Biochemist: The target is a PBS lyase: MGSDLRRAAVAALGELGRSDDWRDRADAGHGLAAFAEMPEAVGPLLELVLGPGDTFVTRRTAESLLRRVDRSGLSIVASAMAVADANCSDWIHTAVLDVFGIFATDLDEALRLCEELAQDGDDRIARGARELYEDLTAIDPVLRPVQPDRAVSS

The starting nanobody, numbered sequentially along its chain, is: QVQLVETGGGLVQAGGSLRLSCAASGNTSGILTMGWFRQAPGKQRELVAAISDTGYINYADSVKGRFTISRDNTKGSVYLQMNSLKPEDTAVYYCAAFKQVGRLGSVTYWGRGTQVTVSS

Co-folded model of the target and the binder:
């Protein structure tokens, strides 16, 4: 997809993200997350993650960003965490658990990226990345390829 | 506390089909992802398929196109339709539920497992 088409897609999804219908806003969050590396998508994504009273939209957008398992998605979630109120923060935490609760490899990569982001020049990203790191260290993922003996004592 | 009960395992010829069911009971609020894992003798337990409460689905590459996972959130049940079965699908199949506990905690519950044997 060429650069003009990607910018047009981000603009259209941004408009969808301002809809009065929460289903449209959730769809916009999911769609915009695919463009998280683009500066034009950052503002709309932050608005959707931080939307007051929009618990499903927050969770859907955060999940979609986190499932990228990359710097772009994590930096936006970190930036959001740095300014989120308690209710929004709780739904972002649920998204973190849902995305990183299954595979240890995804969790390990997210931990590594958050360590890098904790040194980011943007203070919100750095502070949020430290919070994300703490949340991630609390996760005991379902698949641990290096722990074949854990089921022995059943 | 969550209890998981698997049904539907058994012996089937290669090319055949089975449908596994898993019912969750107990304190099921906070379950995020449910899924099916399998373990063959001498091998590590591996993902077969998982489905989140928001509908995100993962399949192992070895089962894509042959297996279909589905979930009924109101019943707390997860299902695995297994088509075009191969001898290498032979394993004990375990249901699992990944549950959020409190704000930051989690726990994984496992079923007892059900044997699937695919003969050539």
């Amino acid at each position: 997809m060429g650069s003009d088409l990607r910018r047009a897609a981000v603009a259209a999804l941004g408009e969808l993200g301002r809809s009065d219908d929460w289903r449209d806003r959730a769809d916009a969050g999911h769609g915009l997350a695919a463009f998280a590396e683009m500066p034009e998508a950052v503002g709309p994504l932050l608005e959707l993650v931080l939307g007051p009273g929009d618990t499903f939209v927050t969770r859907r957008t955060a999940e979609s960003l986190l499932r990228r398992v990359d710097r772009s998605g994590l930096s936006i979630v970190a930036s959001a965490m740095a300014v989120a109120d308690a209710n929004c923060s709780d739904w972002i935490h649920t998204a973190v658990l849902d995305v990183f609760g299954i595979f240890a490899t995804d969790l390990d990569e997210a931990l590594r990226l958050c360590e890098e982001l904790a040194q980011d020049g943007d203070d919100r990203i750095a502070r949020g990345a430290r919070e994300l790191y703490e949340d991630l260290t609390a996760i005991d993922p379902v698949l641990r390829p290096v722990q074949p003996d854990r089921a022995v004592s059943s | 506390q969550v209890q998981l009960v698997e049904t539907g395992g058994g012996l089937v010829q290669a090319g055949g089909s089975l449908r596994l069911s898993c019912a969750a009971s107990g304190n099921t609020s906070g379950i995020l992802t449910m899924g099916w894992f399998r373990q063959a003798p001498g091998k590590q337990r591996e993902l077969v398929a998982a489905i989140s409460d928001t509908g995100y689905i993962n399949y192992a590459d070895s089962v894509k196109g042959r297996f279909t996972i589905s979930r009924d959130n109101t019943k707390g049940s997860v299902y695995l339709q297994m088509n075009s079965l191969k001898p290498e699908d032979t394993a004990v199949y375990y249901c699992a539920a990944f549950k959020q506990v409190g704000r930051l905690g989690s726990v994984t519950y496992w079923g007892r497992g059900t044997q699937v044997t695919v003969s050539s």

How does it sit?

Structural biologist: All structures and outcomes here are computed, with no measurements behind them. CDR1 lies against target Leu97, Asp98 and Ile102, while CDR2 meets the charged target residues Arg59, Glu63 and Arg67. CDR3 follows the target helix bearing Asp90, His93 and Thr94, and framework side chains cover the target's hydrophobic loop residues Phe103, Val142 and Leu143.

Biochemist: Binder Leu104, in CDR3, rests on target His93. How does Leu104Met affect affinity?

Structural biologist: Predicted affinity increases, and this becomes the working design. Methionine keeps that contact and adds target Leu97, Asp135 and Ile139, probably because its longer, flexible chain reaches between the helices.

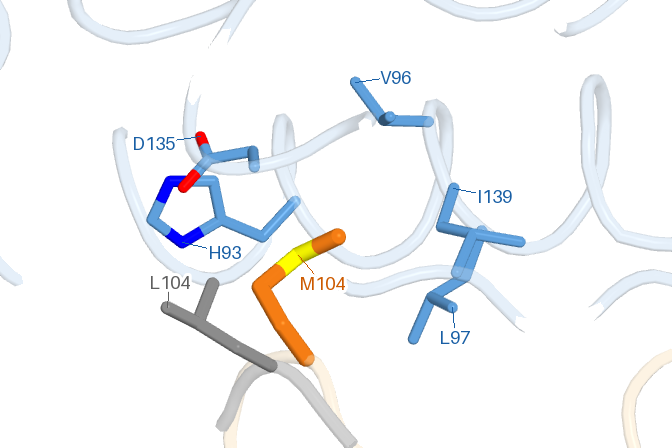
Leu104Met near target His93, Leu97 and Ile139, with the old side chain gray, the new one orange and target residues blue. Each close-up shows one of several predicted models, with close polar atoms joined by dashes; the text goes by what most predictions agree on, which may be fewer bonds.

Biochemist: Binder Ser52 grazes the target, Thr54 hydrogen-bonds to target Glu63, and binder Thr108 touches target Val142. Is Ser52Ile + Thr54Ile + Thr108Ile harmful?

Structural biologist: Yes, it is predicted to be very harmful, so it is dropped. No reliable pose emerges. Removing hydroxyls beside a charged patch may contribute.

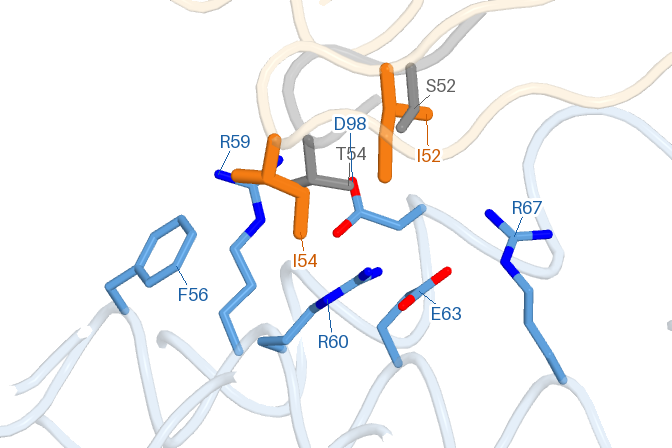
Ser52Ile + Thr54Ile near target Arg59, Glu63 and Arg67.

Biochemist: Binder Leu32 lies against target Thr94, Leu97 and Asp98. Binder Gln100 and Arg103 hydrogen-bond to target Thr94 and His93, respectively. Would Leu32Ser + Gln100Arg + Arg103Glu hurt the grip?

Structural biologist: Yes, modelled binding weakens greatly, and the working design stands. Without a trustworthy pose, contacts cannot tell us which substitution is responsible.

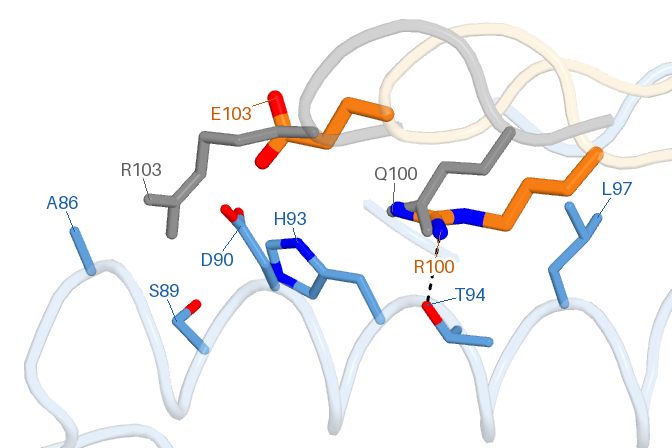
Gln100Arg + Arg103Glu near target Asp90, His93 and Thr94.

Biochemist: Binder Thr54 bonds to target Glu63, binder Tyr56 leans on target Arg67, and binder Met104 bridges the helices. Would you keep Thr54Asn + Tyr56Gln + Met104Ile?

Structural biologist: Drop it; predicted binding suffers badly. Both new CDR2 residues only skim the surface, and isoleucine retains just target His93. Looser packing at both sites is the likely cause.

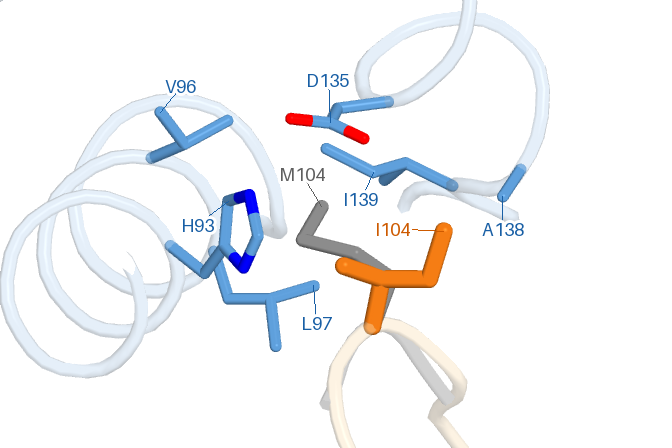
Met104Ile near target His93, Leu97, Asp135 and Ile139.

Biochemist: Binder Gln100 touches target Leu97 besides bonding to target Thr94. What does Gln100Ile do to affinity?

Structural biologist: Computed affinity falls sharply, so glutamine stays. Isoleucine touches both residues but cannot make the hydrogen bond, and packing elsewhere on target Leu97, Ile139 and Val142 is lost. That bond may help position CDR3.

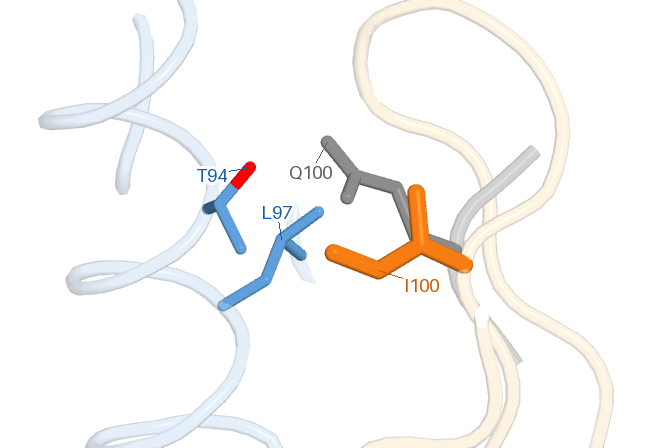
Gln100Ile beside target Thr94 and Leu97.

Biochemist: Binder Leu32 and Phe98 both contact target Leu97, and binder Phe98 and Thr108 share target Val142. Is Leu32Asp + Phe98Trp + Thr108Ser likely to do harm?

Structural biologist: Yes, severe harm is predicted, and it is set aside. The complex has no dependable pose, though placing a carboxylate near target Asp98 could be unfavorable.

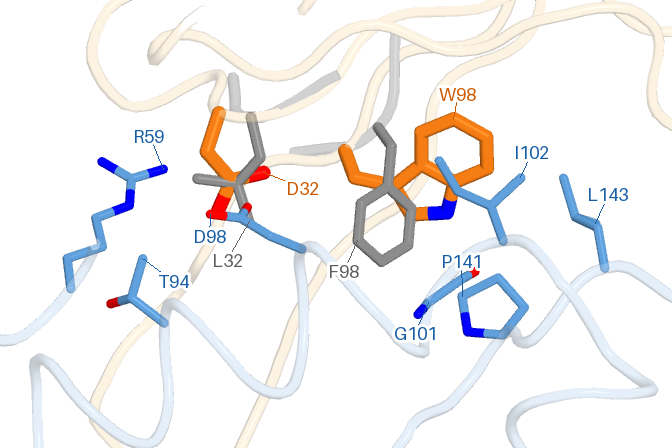
Leu32Asp + Phe98Trp near target Thr94, Asp98 and Ile102.

Biochemist: Binder Gln100 has its bond to target Thr94. Binder Ser106 brushes target Leu97 and Asp140, and binder Val107 makes no lasting contact. Would Gln100Arg + Ser106Ile + Val107Thr loosen the grip?

Structural biologist: No, the modelled grip improves, making this the working design. Arginine preserves the hydrogen bond and adds a salt bridge and backbone bond to target Asp90. Isoleucine covers target Leu97, Gly101 and Val142. Both plausibly help, despite CDR1 losing contacts with target Asp98, but this step cannot separate them.

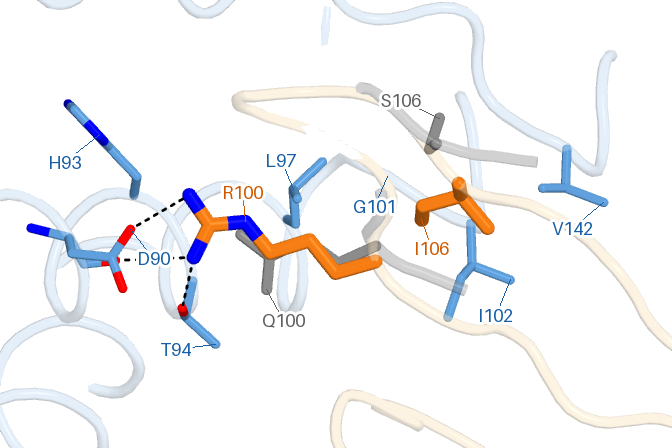
Gln100Arg + Ser106Ile near target Asp90, Thr94, Leu97 and Val142.

Biochemist: Binder Ser29 has no steady partner, binder Phe98 now meets target Ile102 and Val142, and binder Gly105 grazes target Leu97. Keep or drop Ser29Phe + Phe98Ile + Gly105Arg?

Structural biologist: Keep it as the working design; predicted binding improves. The substituted positions have the same contacts as before, so these don't explain it. Binder Phe37, Thr108 and Trp110 gain packing against target Val142, perhaps because a smaller residue at 98 lets them approach.

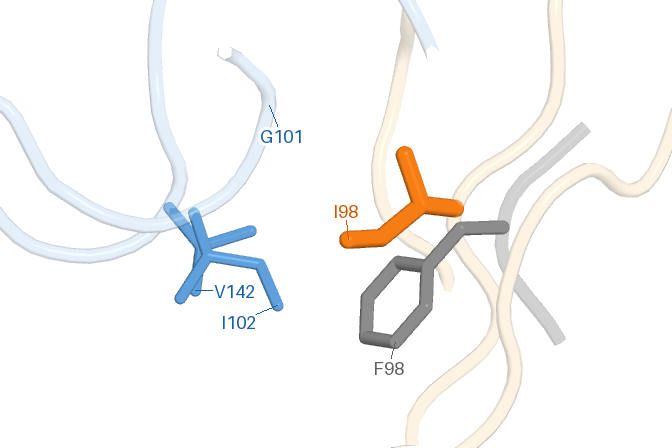
Phe98Ile beside target Gly101, Ile102 and Val142.

Biochemist: Binder Asp53 and Arg103 form salt bridges with target Arg59 and Asp135, respectively, and binder Tyr56 covers target Arg67. What is the effect of Asp53Asn + Tyr56Gly + Arg103Lys?

Structural biologist: Expected affinity decreases steeply, so nothing carries forward. Both bridges and the ring's packing disappear. New hydrogen bonds to target Arg59, Glu63 and Arg67 apparently cannot compensate.

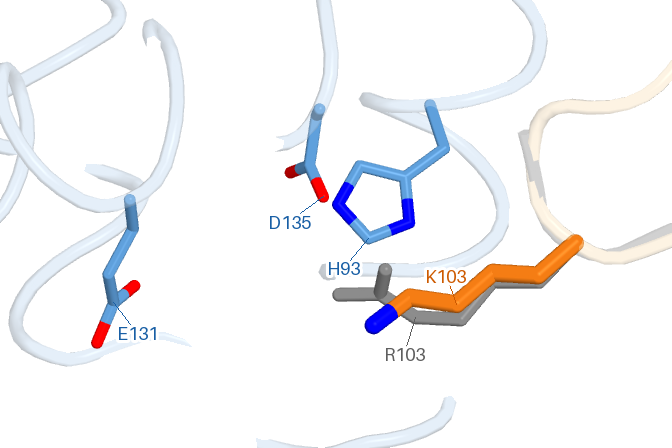
Arg103Lys near target His93, Glu131 and Asp135.

Biochemist: Binder Ile106 sits against target Leu97 and Gly101. Is Ile106Arg harmful?

Structural biologist: Yes, strongly so in the prediction, and isoleucine stays. Arginine bonds to the backbone of target Gly101 and Asp140 but gives up target Leu97, and binder Arg103 loses its bridge. This spot seems to prefer hydrophobic packing.

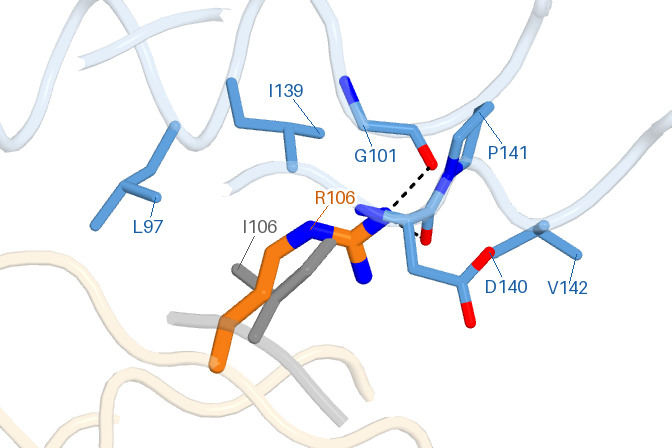
Ile106Arg near target Leu97, Gly101 and Asp140.

Biochemist: Starting from those same isoleucine contacts, would Ile106Leu hurt the grip?

Structural biologist: Yes, modelled binding weakens, though less drastically, and it is dropped. Leucine keeps both contacts and reaches target Val142, but binder Phe37, Thr108 and Trp110 lose that residue. Its different branching may displace these neighbors.

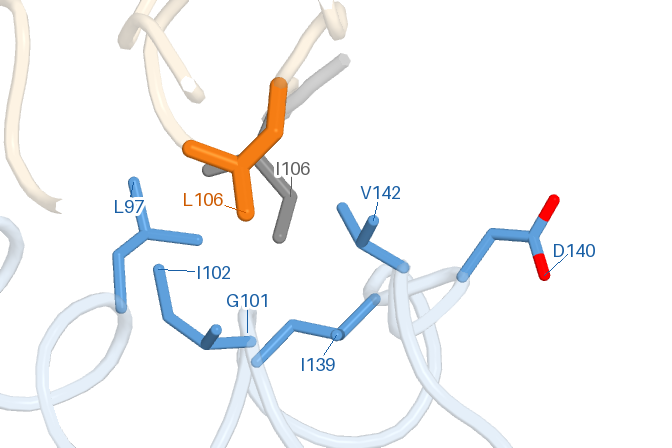
Ile106Leu near target Leu97, Gly101 and Val142.

Biochemist: Binder Thr54 nestles among target Phe56, Arg59 and Glu63. Binder Arg103 pairs with target Asp135, and binder Arg105 skims target Leu97. Would you keep Thr54Tyr + Arg103Asn + Arg105Tyr?

Structural biologist: Drop it; computed binding suffers greatly. Binder Tyr54 still hydrogen-bonds to target Glu63 but packs less fully, and binder Tyr105 hardly engages. Asparagine cannot form the salt bridge, which probably contributes.

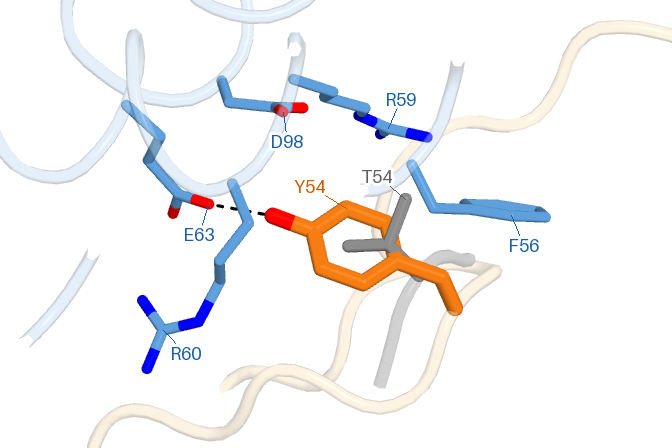
Thr54Tyr near target Phe56, Arg59 and Glu63, with the old binder laid onto the new pose.

Biochemist: Binder Leu32 contacts target Leu97, while binder Ala50 and Asn58 lightly touch target Ile102 and Phe103, respectively. How does affinity respond to Leu32Gly + Ala50Arg + Asn58Lys?

Structural biologist: It is predicted to fall sharply, leaving the working design unchanged. Glycine loses the leucine's packing, and lysine remains peripheral. Arginine reaches target Ile102 but sits near target Arg67, suggesting charge repulsion.

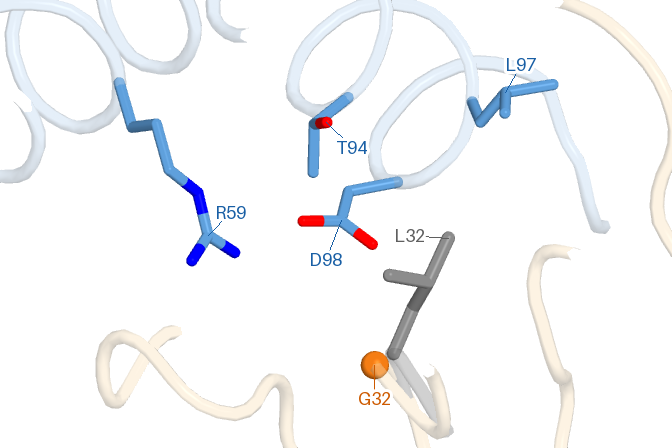
Leu32Gly near target Thr94, Leu97 and Asp98.

Biochemist: Binder Tyr56 and Arg103 hold target Arg67 and Asp135, and binder Met104 lies among target His93, Val96, Leu97, Asp135 and Ile139. Is Tyr56Asp + Arg103Lys + Met104Ala harmful?

Structural biologist: Yes, the predicted damage is large, and it is rejected. The pose is too uncertain to read, but alanine presumably leaves methionine's space unfilled.

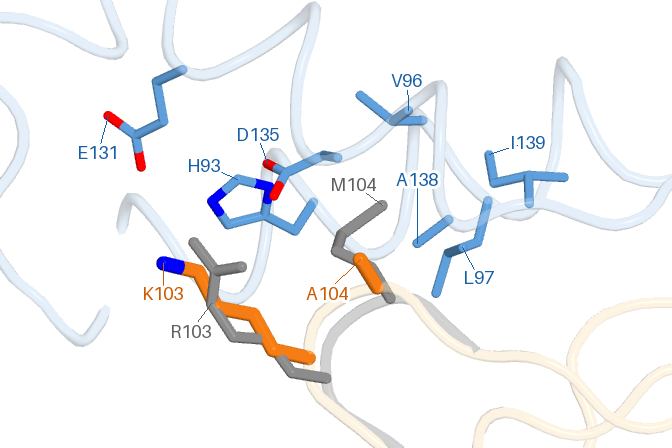
Arg103Lys + Met104Ala near target His93, Asp135 and Ile139.

Biochemist: Binder Leu32 rests on target Leu97, and binder Arg100 links target Asp90 and Thr94. Would Leu32Lys + Ser52Lys + Arg100Tyr weaken the hold?

Structural biologist: Yes, the modelled hold is far weaker, so the working design stays. Binder Lys32 disengages, and binder Lys52 approaches the like charge of target Arg67. Tyrosine bonds to target Asp98 but forfeits arginine's salt bridge and hydrogen bond, apparently a poor exchange.

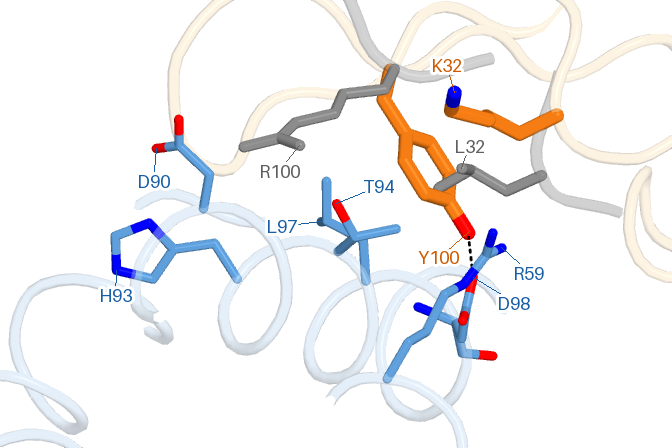
Leu32Lys + Arg100Tyr near target Asp90, Thr94, Leu97 and Asp98.

Biochemist: Binder Leu32 touches target Leu97, which binder Arg105 only brushes, and binder Tyr56 lies on target Arg67. Keep or drop Leu32Phe + Tyr56Trp + Arg105Lys?

Structural biologist: Drop it; predicted binding is much worse. Phenylalanine keeps the leucine's contact, lysine has no steady partner, and tryptophan spreads over target His30, Arg60, Glu63 and Arg67. Binder Thr54 loses its hydrogen bond to target Glu63, possibly through crowding.

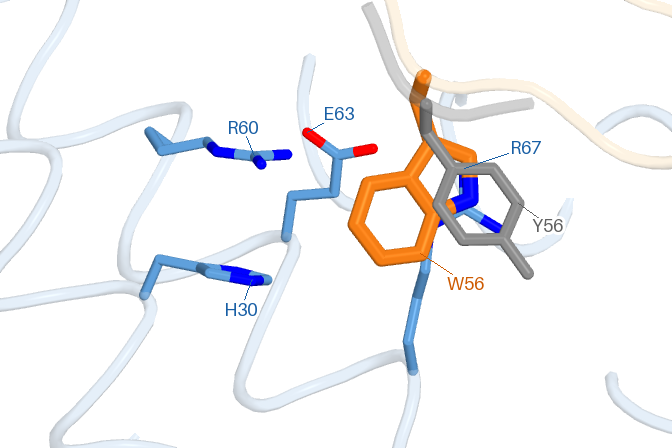
Tyr56Trp near target His30, Arg60, Glu63 and Arg67.

Biochemist: Which design comes out best?

Structural biologist: The one carrying Ser29Phe + Phe98Ile + Gln100Arg + Met at 104 from Leu104Met + Gly105Arg + Ser106Ile + Val107Thr. It has a confidently modelled interface and is predicted to bind far better than the start. Its sequence is: QVQLVETGGGLVQAGGSLRLSCAASGNTFGILTMGWFRQAPGKQRELVAAISDTGYINYADSVKGRFTISRDNTKGSVYLQMNSLKPEDTAVYYCAAIKRVGRMRITTYWGRGTQVTVSS

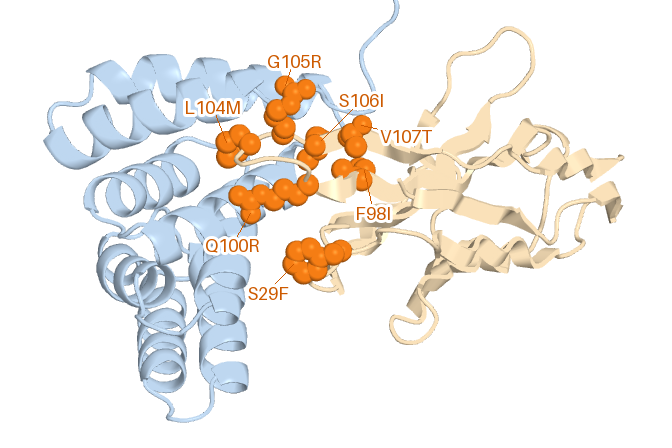
The final complex, with the target pale blue, the binder pale orange and side chains that differ from the start as orange spheres.

Biochemist: What does this target want from a binder?

Structural biologist: The predictions favor well-fitted hydrophobic packing bordered by matched charges. Single substitutions give the clearest support: methionine at binder 104 reaching between the helices, isoleucine at 106 against target Leu97, and a side chain at 100 that hydrogen-bonds to target Thr94. Arginine there also pairs with target Asp90.

Combined substitutions suggest retaining binder Arg103 and Asp53 for their salt bridges, binder Thr54 for target Glu63, binder Tyr56 for target Arg67, and binder Leu32 for target Leu97. Binder Phe37, Ile98, Thr108 and Trp110 together cover target Val142.

The predictions disfavor positive charge near target Arg67, small or charged residues at binder 32, and new contacts gained at the expense of existing salt bridges, hydrogen bonds or a neighbor's packing.